The surface this nanobody covers is mostly beta sheet, with a patch of valine, leucine and phenylalanine side chains bordered by aspartates, lysines and a short proline-containing loop. It belongs to the ATP synthase epsilon chain from Candidatus Pelagibacteraceae, and the sequence shown may be one domain of that protein.

Target sequence: MQVDIVTPEKVLFSEKDISMVTIPGIEGQMGILDNHLPVVTFLKPGVINIEKSENKYFFTTGGVVDFKNNSLSILCQEVFDVKDFSDKQINNLKERANKKLEDTNSTDHDIFISNALIDELNLLKTK

Starting nanobody: QVQLQESGGGLVQAGGSLRLSCAASGNTFSIYYMGWYRQAPGKEREFVAAIFESGNALYADSVKGRFTISRDNAKNTVYLQMNSLKPEDTAVYYCASLLGAYWGQGTQVTVSS

The two are predicted to dock like this:
Amino acid sequence: MQVDIVTPEKVLFSEKDISMVTIPGIEGQMGILDNHLPVVTFLKPGVINIEKSENKYFFTTGGVVDFKNNSLSILCQEVFDVKDFSDKQINNLKERANKKLEDTNSTDHDIFISNALIDELNLLKTK
Amino acid sequence: QVQLQESGGGLVQAGGSLRLSCAASGNTFSIYYMGWYRQAPGKEREFVAAIFESGNALYADSVKGRFTISRDNAKNTVYLQMNSLKPEDTAVYYCASLLGAYWGQGTQVTVSS
Repeated sequence: MQVDIVTPEKVLFSEKDISMVTIPGIEGQMGILDNHLPVVTFLKPGVINIEKSENKYFFTTGGVVDFKNNSLSILCQEVFDVKDFSDKQINNLKERANKKLEDTNSTDHDIFISNALIDELNLLKTK
Repeated sequence: QVQLQESGGGLVQAGGSLRLSCAASGNTFSIYYMGWYRQAPGKEREFVAAIFESGNALYADSVKGRFTISRDNAKNTVYLQMNSLKPEDTAVYYCASLLGAYWGQGTQVTVSS
């Protein structure tokens, strides 16, 4: 299948002949295989795993996924190649998430996303 | 650069219908995901509906079954058909692309009881 990871600024990843991608879907972790049925879903914060001869890992703060016609599009406001994801960037994201949790104007969705982001960032540090 | 132009807002009685339109221009990957958000007075913007270039669509629970999003890829235009309108649907409706990275100017929808 064709796989694209897109941000507002650029296409971060674009390759064909990918057999499986694992995404952190809002309803749970989801594997998308070659010739999977059409799907559209939201992402929660977490790791995108692109399965190749050497797996590639990207951390997303959230986004949307569209799969149709054997083409997978992953659209994220913020996404990082895990191998290049610095402690400074991780700490900055945690600080932003904690401020959202303390903000009295935050919605239930904001709180859910912020907690998920902190939890996933903590998992990256233990690995 | 992405430019978004909304139209079709107005005043309608409860139970009525409106169709909003958004014409988009810009780079091709910026229009892969287009949608509608709304902001009622004193409230934060909330997601309403979105559609991918593929034609797959997402809806907020509050509008499922009443609103239909569609797009004409040849014209880079998305539409929001709003049926069975309620007073709580009163808001400024914004066209958006790429998860809200780009916004239109907004169009007012007012639903009278």

Residues are numbered sequentially along each chain, with no antibody numbering scheme. All structures here are computed models, so every effect on binding is a prediction and not a measurement.

At the start, the binder's CDR2 lies across target V40, V64 and D66, while CDR3 reaches target P8 and the stretch from L75 to Q77. CDR1 touches target V6, V64 and L75. Each mutant is made from and compared with the baseline, the best design up to that point.

## Mutant 1: L58->F

With L58->F in CDR2, predicted binding is reduced, and the starting design remains the baseline. The leucine rests against target V40, F42 and V64. Phenylalanine is also hydrophobic, but its larger, rigid ring may fit this patch poorly. The mutant has no reliable modelled position on the target, so its new contacts are unknown.

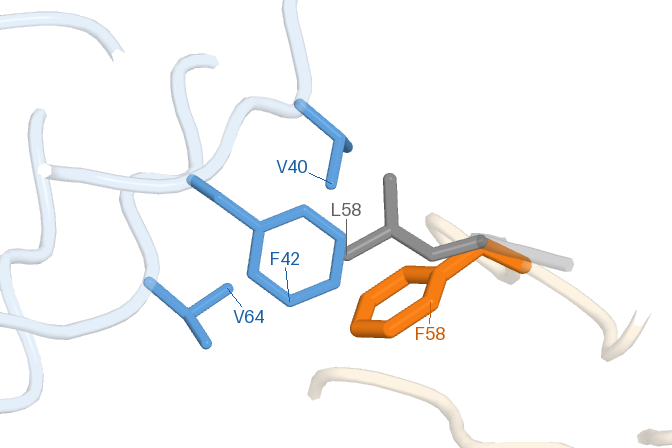
L58->F is shown with target V40, F42 and V64, with the old side chain in gray, the new one in orange and target residues in blue. These views use one predicted model apiece and draw its polar contacts as dashes; the text counts only contacts that most of the models share.

## Mutant 2: N56->T

The CDR2 mutation N56->T scores below the baseline and is dropped. Asparagine lies against target V40 and hydrogen bonds to target D66. The threonine mutant cannot be placed with confidence, but a shorter, branched side chain plausibly struggles to reach the aspartate as the amide does.

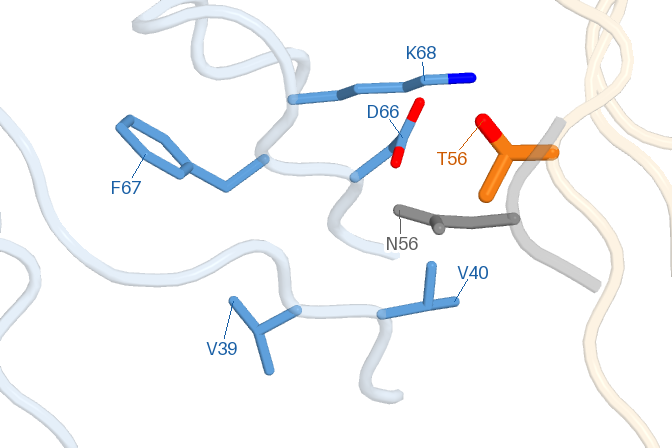
N56->T is shown with target V39, V40, D66, F67 and K68.

## Mutant 3: E53->K

Computed binding goes up with E53->K in CDR2, and this mutant becomes the baseline. Glutamate has no consistent partner, whereas lysine forms a salt bridge with target D4. Reversing the charge probably suits this acidic part of the sheet.

Neighbouring contacts shift too. Binder Y32 gains packing and a hydrogen bond with target D4, and the backbone hydrogen bond at binder S54 moves from target K68 to D66. Binder Y33 loses target V64, and framework residue F47 loses target F42.

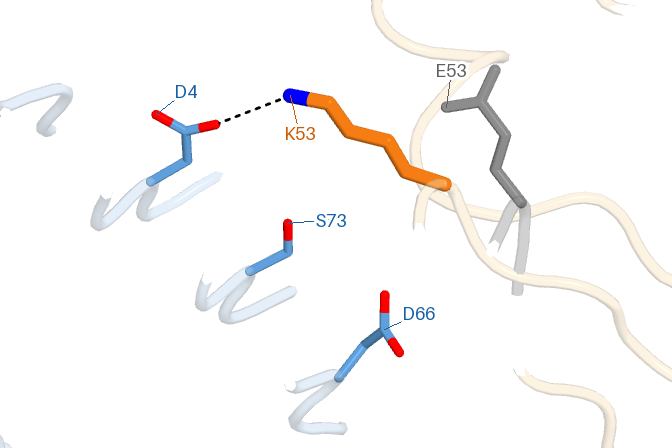
E53->K is shown with target D4, D66 and S73.

## Mutant 4: Y32->H

Y32->H in CDR1 is predicted to be damaging, so tyrosine stays. It hydrogen bonds to target D4 and spreads its ring over D4, V6, S73 and L75. Histidine is smaller and more polar, and may cover the valine and leucine less well, although modelling gives no dependable complex in which to check this.

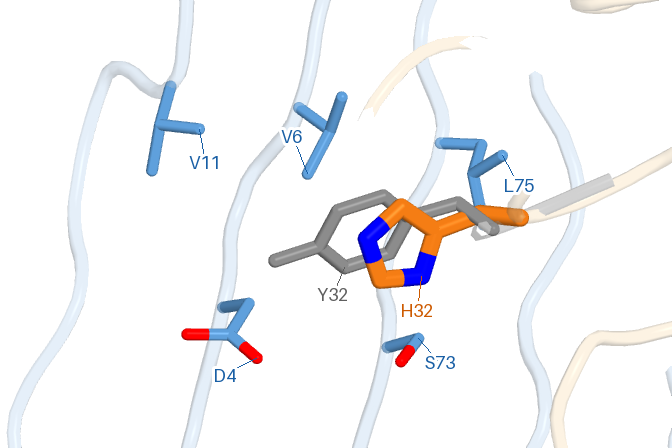
Y32->H is shown with target D4, V6, V11, S73 and L75.

## Mutant 5: L99->A

Computed binding goes down with L99->A in CDR3, and the baseline keeps its leucine. That residue contacts target V64 and L75 and makes a backbone hydrogen bond to Q77, while alanine holds no lasting contact. Binder F29 also shifts from target E9, K10 and V11 to V6 and T7. A methyl group seems too small to hold CDR3 against the hydrophobic patch.

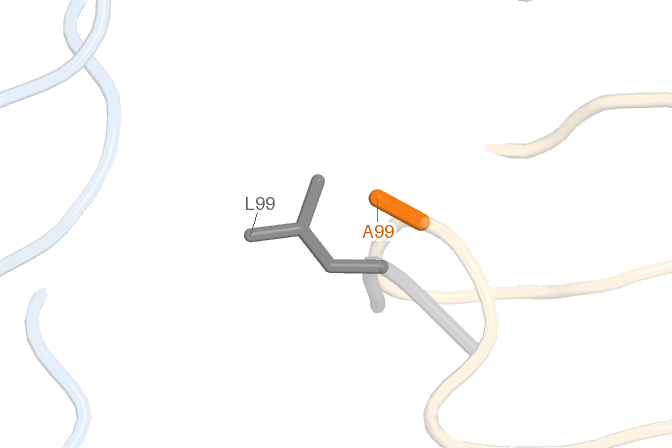
L99->A is shown with the old binder laid onto the new pose and no target residue close enough to draw.

## Mutant 6: I31->T

Predicted binding is improved by I31->T in CDR1, which joins E53->K in the baseline. Neither isoleucine nor threonine touches the target consistently, so direct contacts do not explain the gain. Binder F29 and L98 both pick up contact with target V6, which may reflect a small adjustment of the loops.

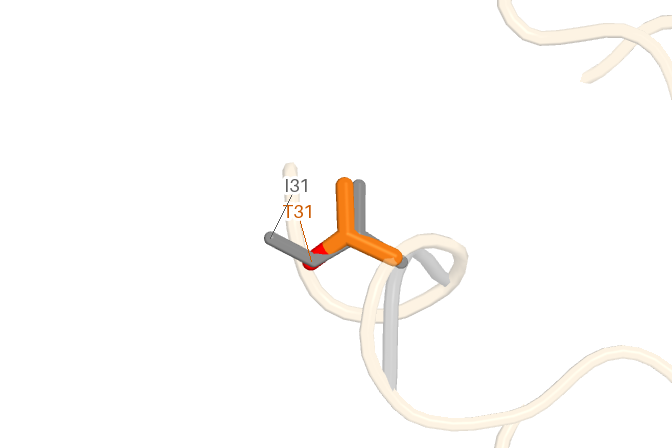
I31->T is shown with no target residue close enough to draw.

## Mutant 7: Y102->S

Y102->S in CDR3 leaves predicted binding essentially unchanged and is not carried forward. Tyrosine hydrogen bonds to the backbone of target P8, and serine has no persistent contact. That bond apparently contributes little, perhaps because water can satisfy the same groups.

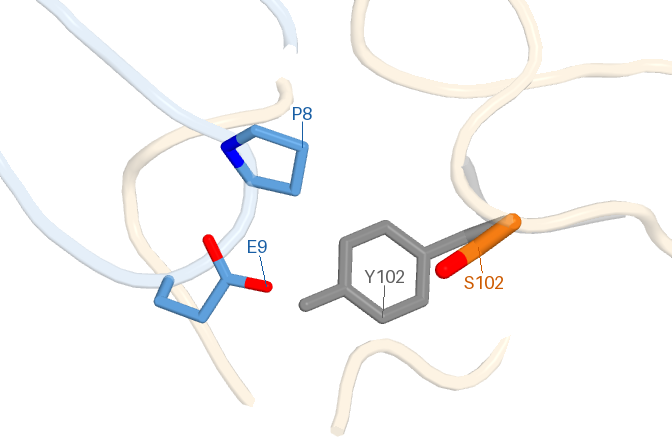
Y102->S is shown with target P8 and E9.

## Mutant 8: K53->E

The reversion K53->E in CDR2 scores below the baseline, and lysine is retained. The salt bridge to target D4 disappears, and glutamate finds no regular partner. Binder Y32 loses its contacts with target D4 and L75 and hydrogen bonds to S73 instead. Binder Y33 regains target V64 and binder F47 regains target F42, evidently without making up the loss. The preference for lysine thus holds with threonine at binder position 31 as well.

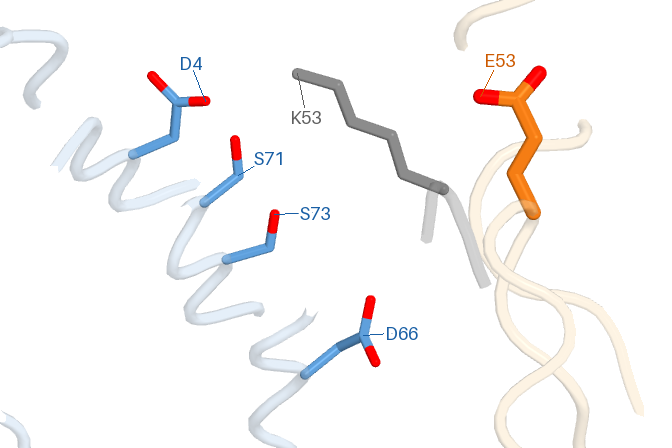
K53->E is shown with target D4, D66, S71 and S73.

## Mutant 9: F29->Y

F29->Y in CDR1 is predicted to be tolerated, with no clear gain, so the baseline stands. Both rings lie against target V6, E9, K10 and V11, and tyrosine adds a hydrogen bond to the E9 backbone.

Elsewhere, binder Y33, N56 and L99 gain contact with target V64, K68 and V6, respectively. The binder also loses the K53 salt bridge to target D4, the S54 backbone bond to target D66 and the L98 contact with target V6. These gains and losses may roughly cancel.

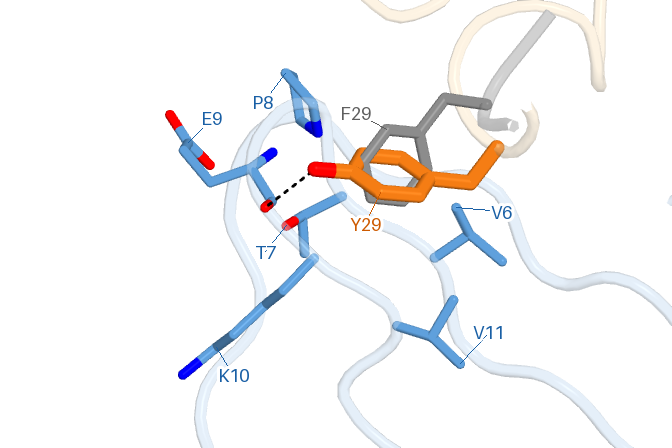
F29->Y is shown with the target segment from V6 to V11.

## Mutant 10: L99->D

With L99->D in CDR3, predicted binding is sharply reduced, and the mutation is discarded. Leucine covers target V64 and L75, whereas the aspartate mutant has no trustworthy bound arrangement. Like alanine, aspartate gives up hydrophobic bulk, and it probably adds the cost of stripping water from a charge beside nonpolar residues.

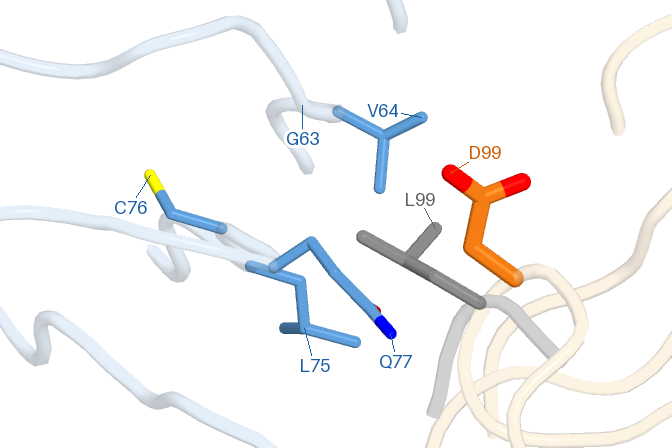
L99->D is shown with target G63, V64, L75, C76 and Q77.

## Mutant 11: Y32->F

Y32->F in CDR1 lowers computed binding and is not kept. Phenylalanine still touches target V6, S73 and L75, but loses the packing and hydrogen bond with D4. The salt bridge from binder K53 to target D4 also goes, as do the contacts of binder L98 with target V6 and P8. Since only the hydroxyl is removed, that group likely helps organize the interface around the aspartate.

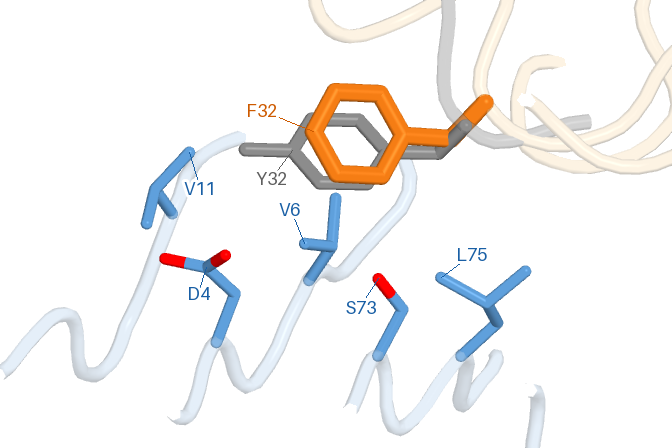
Y32->F is shown with target D4, V6, V11, S73 and L75.

## Mutant 12: N56->S

N56->S in CDR2 scores far below the baseline, which keeps asparagine. Here the asparagine touches target V40 and hydrogen bonds to D66 and the backbone of F67. The serine mutant's placement is too uncertain to read contacts from. Together with the threonine result, this suggests that a short hydroxyl side chain cannot replace the reach and bonding pattern of the amide.

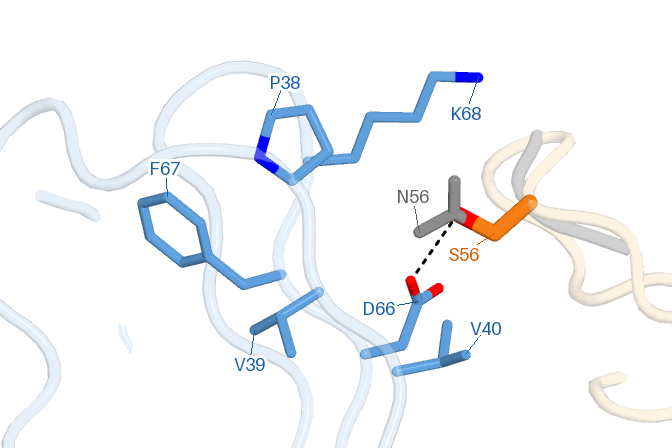
N56->S is shown with target P38, V39, V40, D66, F67 and K68.

## Mutant 13: Y32->P

Y32->P in CDR1 is predicted to be severely damaging and is set aside. Tyrosine bonds to target D4 and covers V6, S73 and L75, and no convincing complex emerges with proline in its place. Proline lacks both the aromatic ring and the hydroxyl, and its constrained backbone may also distort the loop.

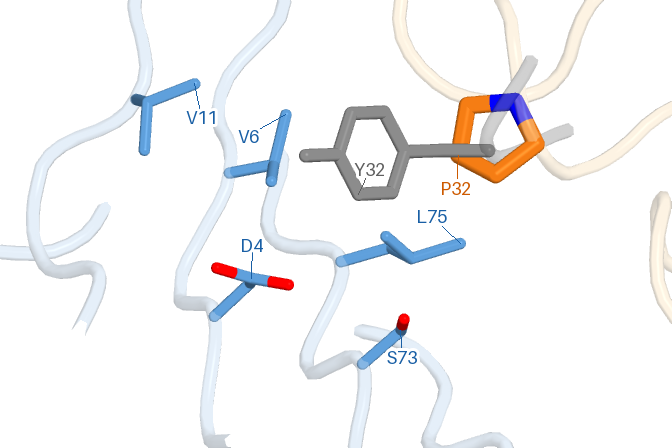
Y32->P is shown with target D4, V6, V11, S73 and L75.

## Mutant 14: F29->L

F29->L in CDR1 is predicted to be advantageous and enters the baseline alongside I31->T and E53->K. Phenylalanine contacts target V6, E9, K10 and V11, while leucine keeps only E9 and K10. Binder L98 also loses target V6. The contacts do not account for the improvement, though a smaller aliphatic side chain may sit more easily beside this target loop than either aromatic ring.

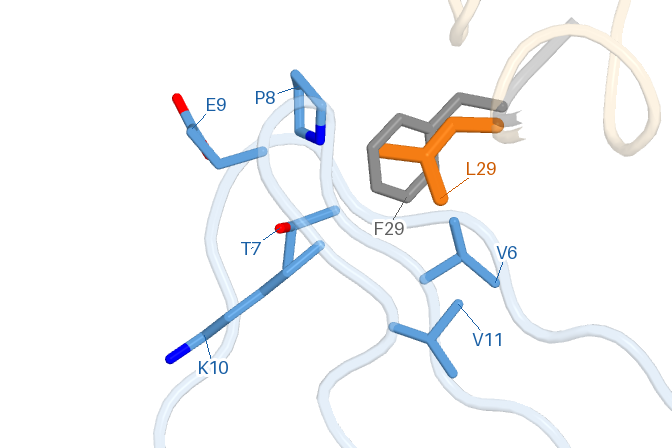
F29->L is shown with the target segment from V6 to V11.

## Mutant 15: Y33->F

Predicted binding is about the same with Y33->F in CDR1, so tyrosine remains in the baseline. Either ring rests on target L75. The hydroxyl appears dispensable here, in contrast to that of the neighbouring binder Y32.

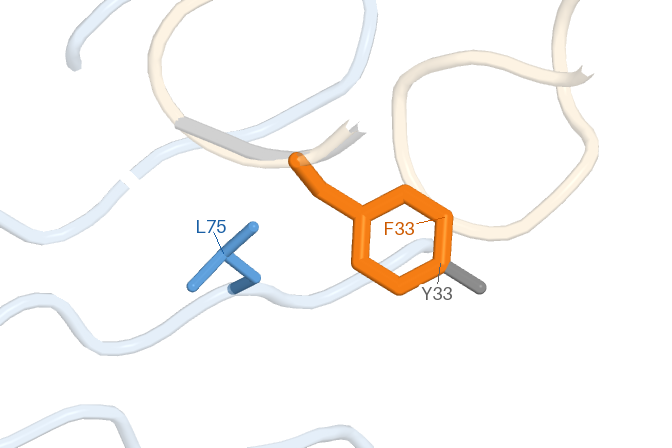
Y33->F is shown with target L75.

## Mutant 16: S54->K

Computed binding goes down steeply with S54->K in CDR2, and serine stays. It hydrogen bonds to target D66 through both side chain and backbone, and lies against target K68. The mutant cannot be positioned reliably. Lysine may be too long to preserve that close bonding, and its charge may be repelled by target K68.

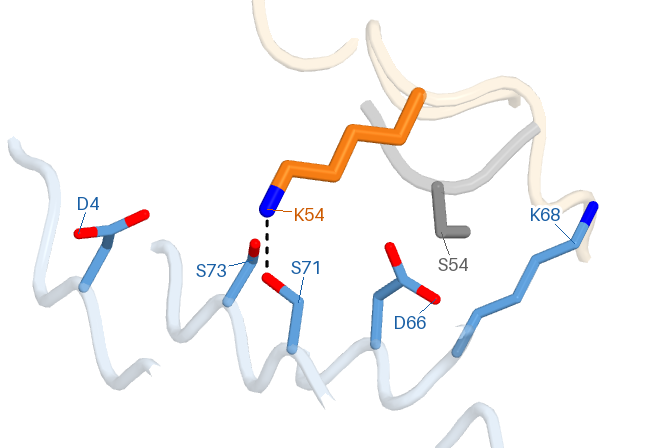
S54->K is shown with target D4, D66, K68, S71 and S73.

## Mutant 17: F52->Y

With F52->Y in CDR2, predicted binding is greatly reduced, and the baseline is unaltered. Both residues contact target V40, V64, D66 and L75, so the contacts leave the drop unexplained. One possibility is that the added hydroxyl is crowded or buried without a suitable hydrogen bond partner.

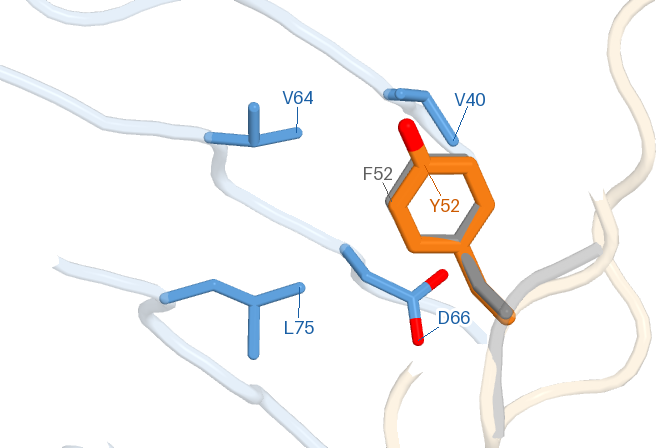
F52->Y is shown with target V40, V64, D66 and L75.

## Mutant 18: Y33->E

The CDR1 mutation Y33->E scores far below the baseline and is dropped. Tyrosine leans on target L75, while the glutamate mutant has no well-defined binding mode. Given that phenylalanine is tolerated, the likely problem is the exchange of a hydrophobic ring for a charge beside the leucine.

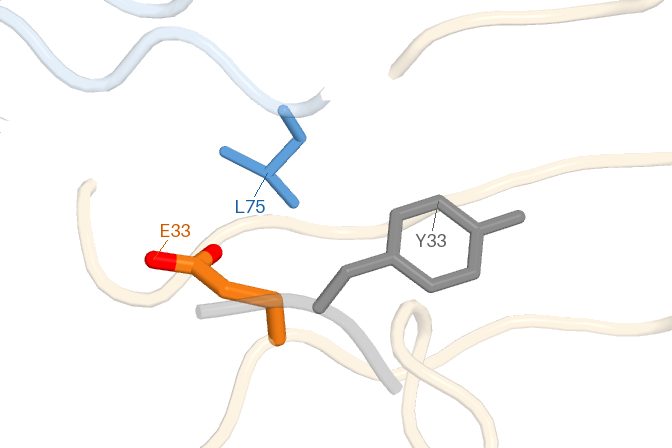
Y33->E is shown with target L75.

## Mutant 19: K53->G

K53->G in CDR2 causes a large fall in computed binding, so lysine is kept. The salt bridge with target D4 is lost, and glycine only grazes target D66. Binder Y32 also loses target S73, and binder Y102 loses its hydrogen bond to the target P8 backbone. As with glutamate, the missing salt bridge probably matters, and glycine may additionally loosen the loop.

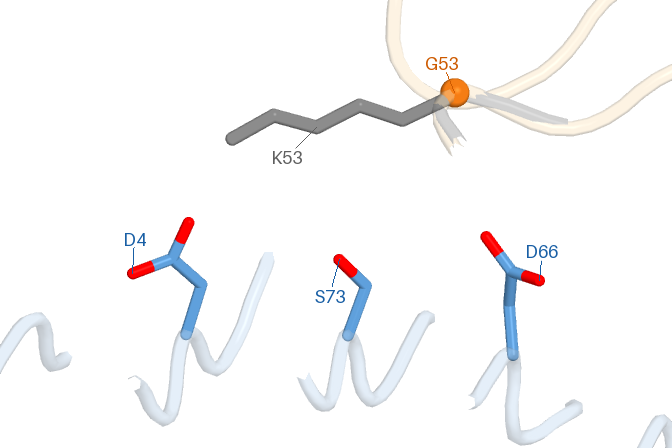
K53->G is shown with target D4, D66 and S73.

## The resulting design

The best design overall carries F29->L, I31->T and E53->K. Its predicted binding is greatly improved over the start, and its interface is modelled with moderate confidence.

Final nanobody: QVQLQESGGGLVQAGGSLRLSCAASGNTLSTYYMGWYRQAPGKEREFVAAIFKSGNALYADSVKGRFTISRDNAKNTVYLQMNSLKPEDTAVYYCASLLGAYWGQGTQVTVSS

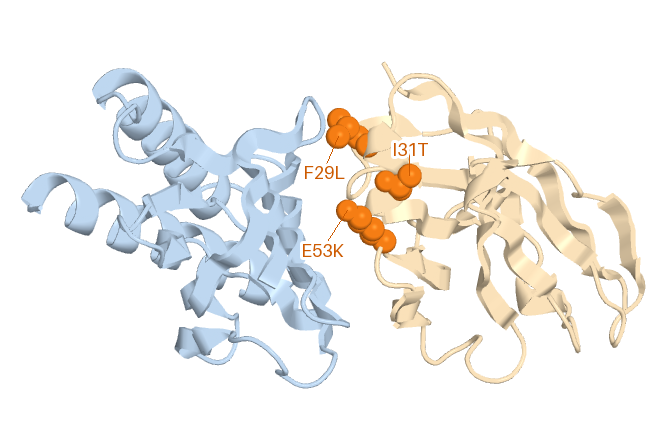
The whole final complex is shown with the target in pale blue, the binder in pale orange and the side chains changed by F29->L, I31->T and E53->K as orange spheres.

## What the predictions favor

On the hydrophobic patch, the predictions favor well-fitted nonpolar side chains. Binder F52 covers target V40, V64 and L75, binder L99 meets target V64 and L75, and binder L58 rests on target V40. Binder position 33 accepts either tyrosine or phenylalanine against target L75. Acidic residues at 33 or 99 and tyrosine at 52 are strongly disfavored, and alanine at 99 or phenylalanine at 58 also reduces predicted binding.

The bordering aspartates call for specific polar partners. Target D4 is best served by a positively charged lysine at binder position 53 and a tyrosine, with its hydroxyl, at 32. Target D66 is matched by a small serine at binder position 54 and an asparagine amide at 56. The substitutions to avoid are glutamate or glycine at 53, histidine, phenylalanine or especially proline at 32, lysine at 54, and serine or threonine at 56.

The edges of the binder's footprint allow more freedom, and position 102 can lose its hydrogen bond at little predicted cost. The models prefer leucine to an aromatic ring at 29 and threonine to isoleucine at 31, though neither adds a direct contact. Above all, they favor a binder that keeps nonpolar cover on the sheet while supplying partners for target D4 and D66.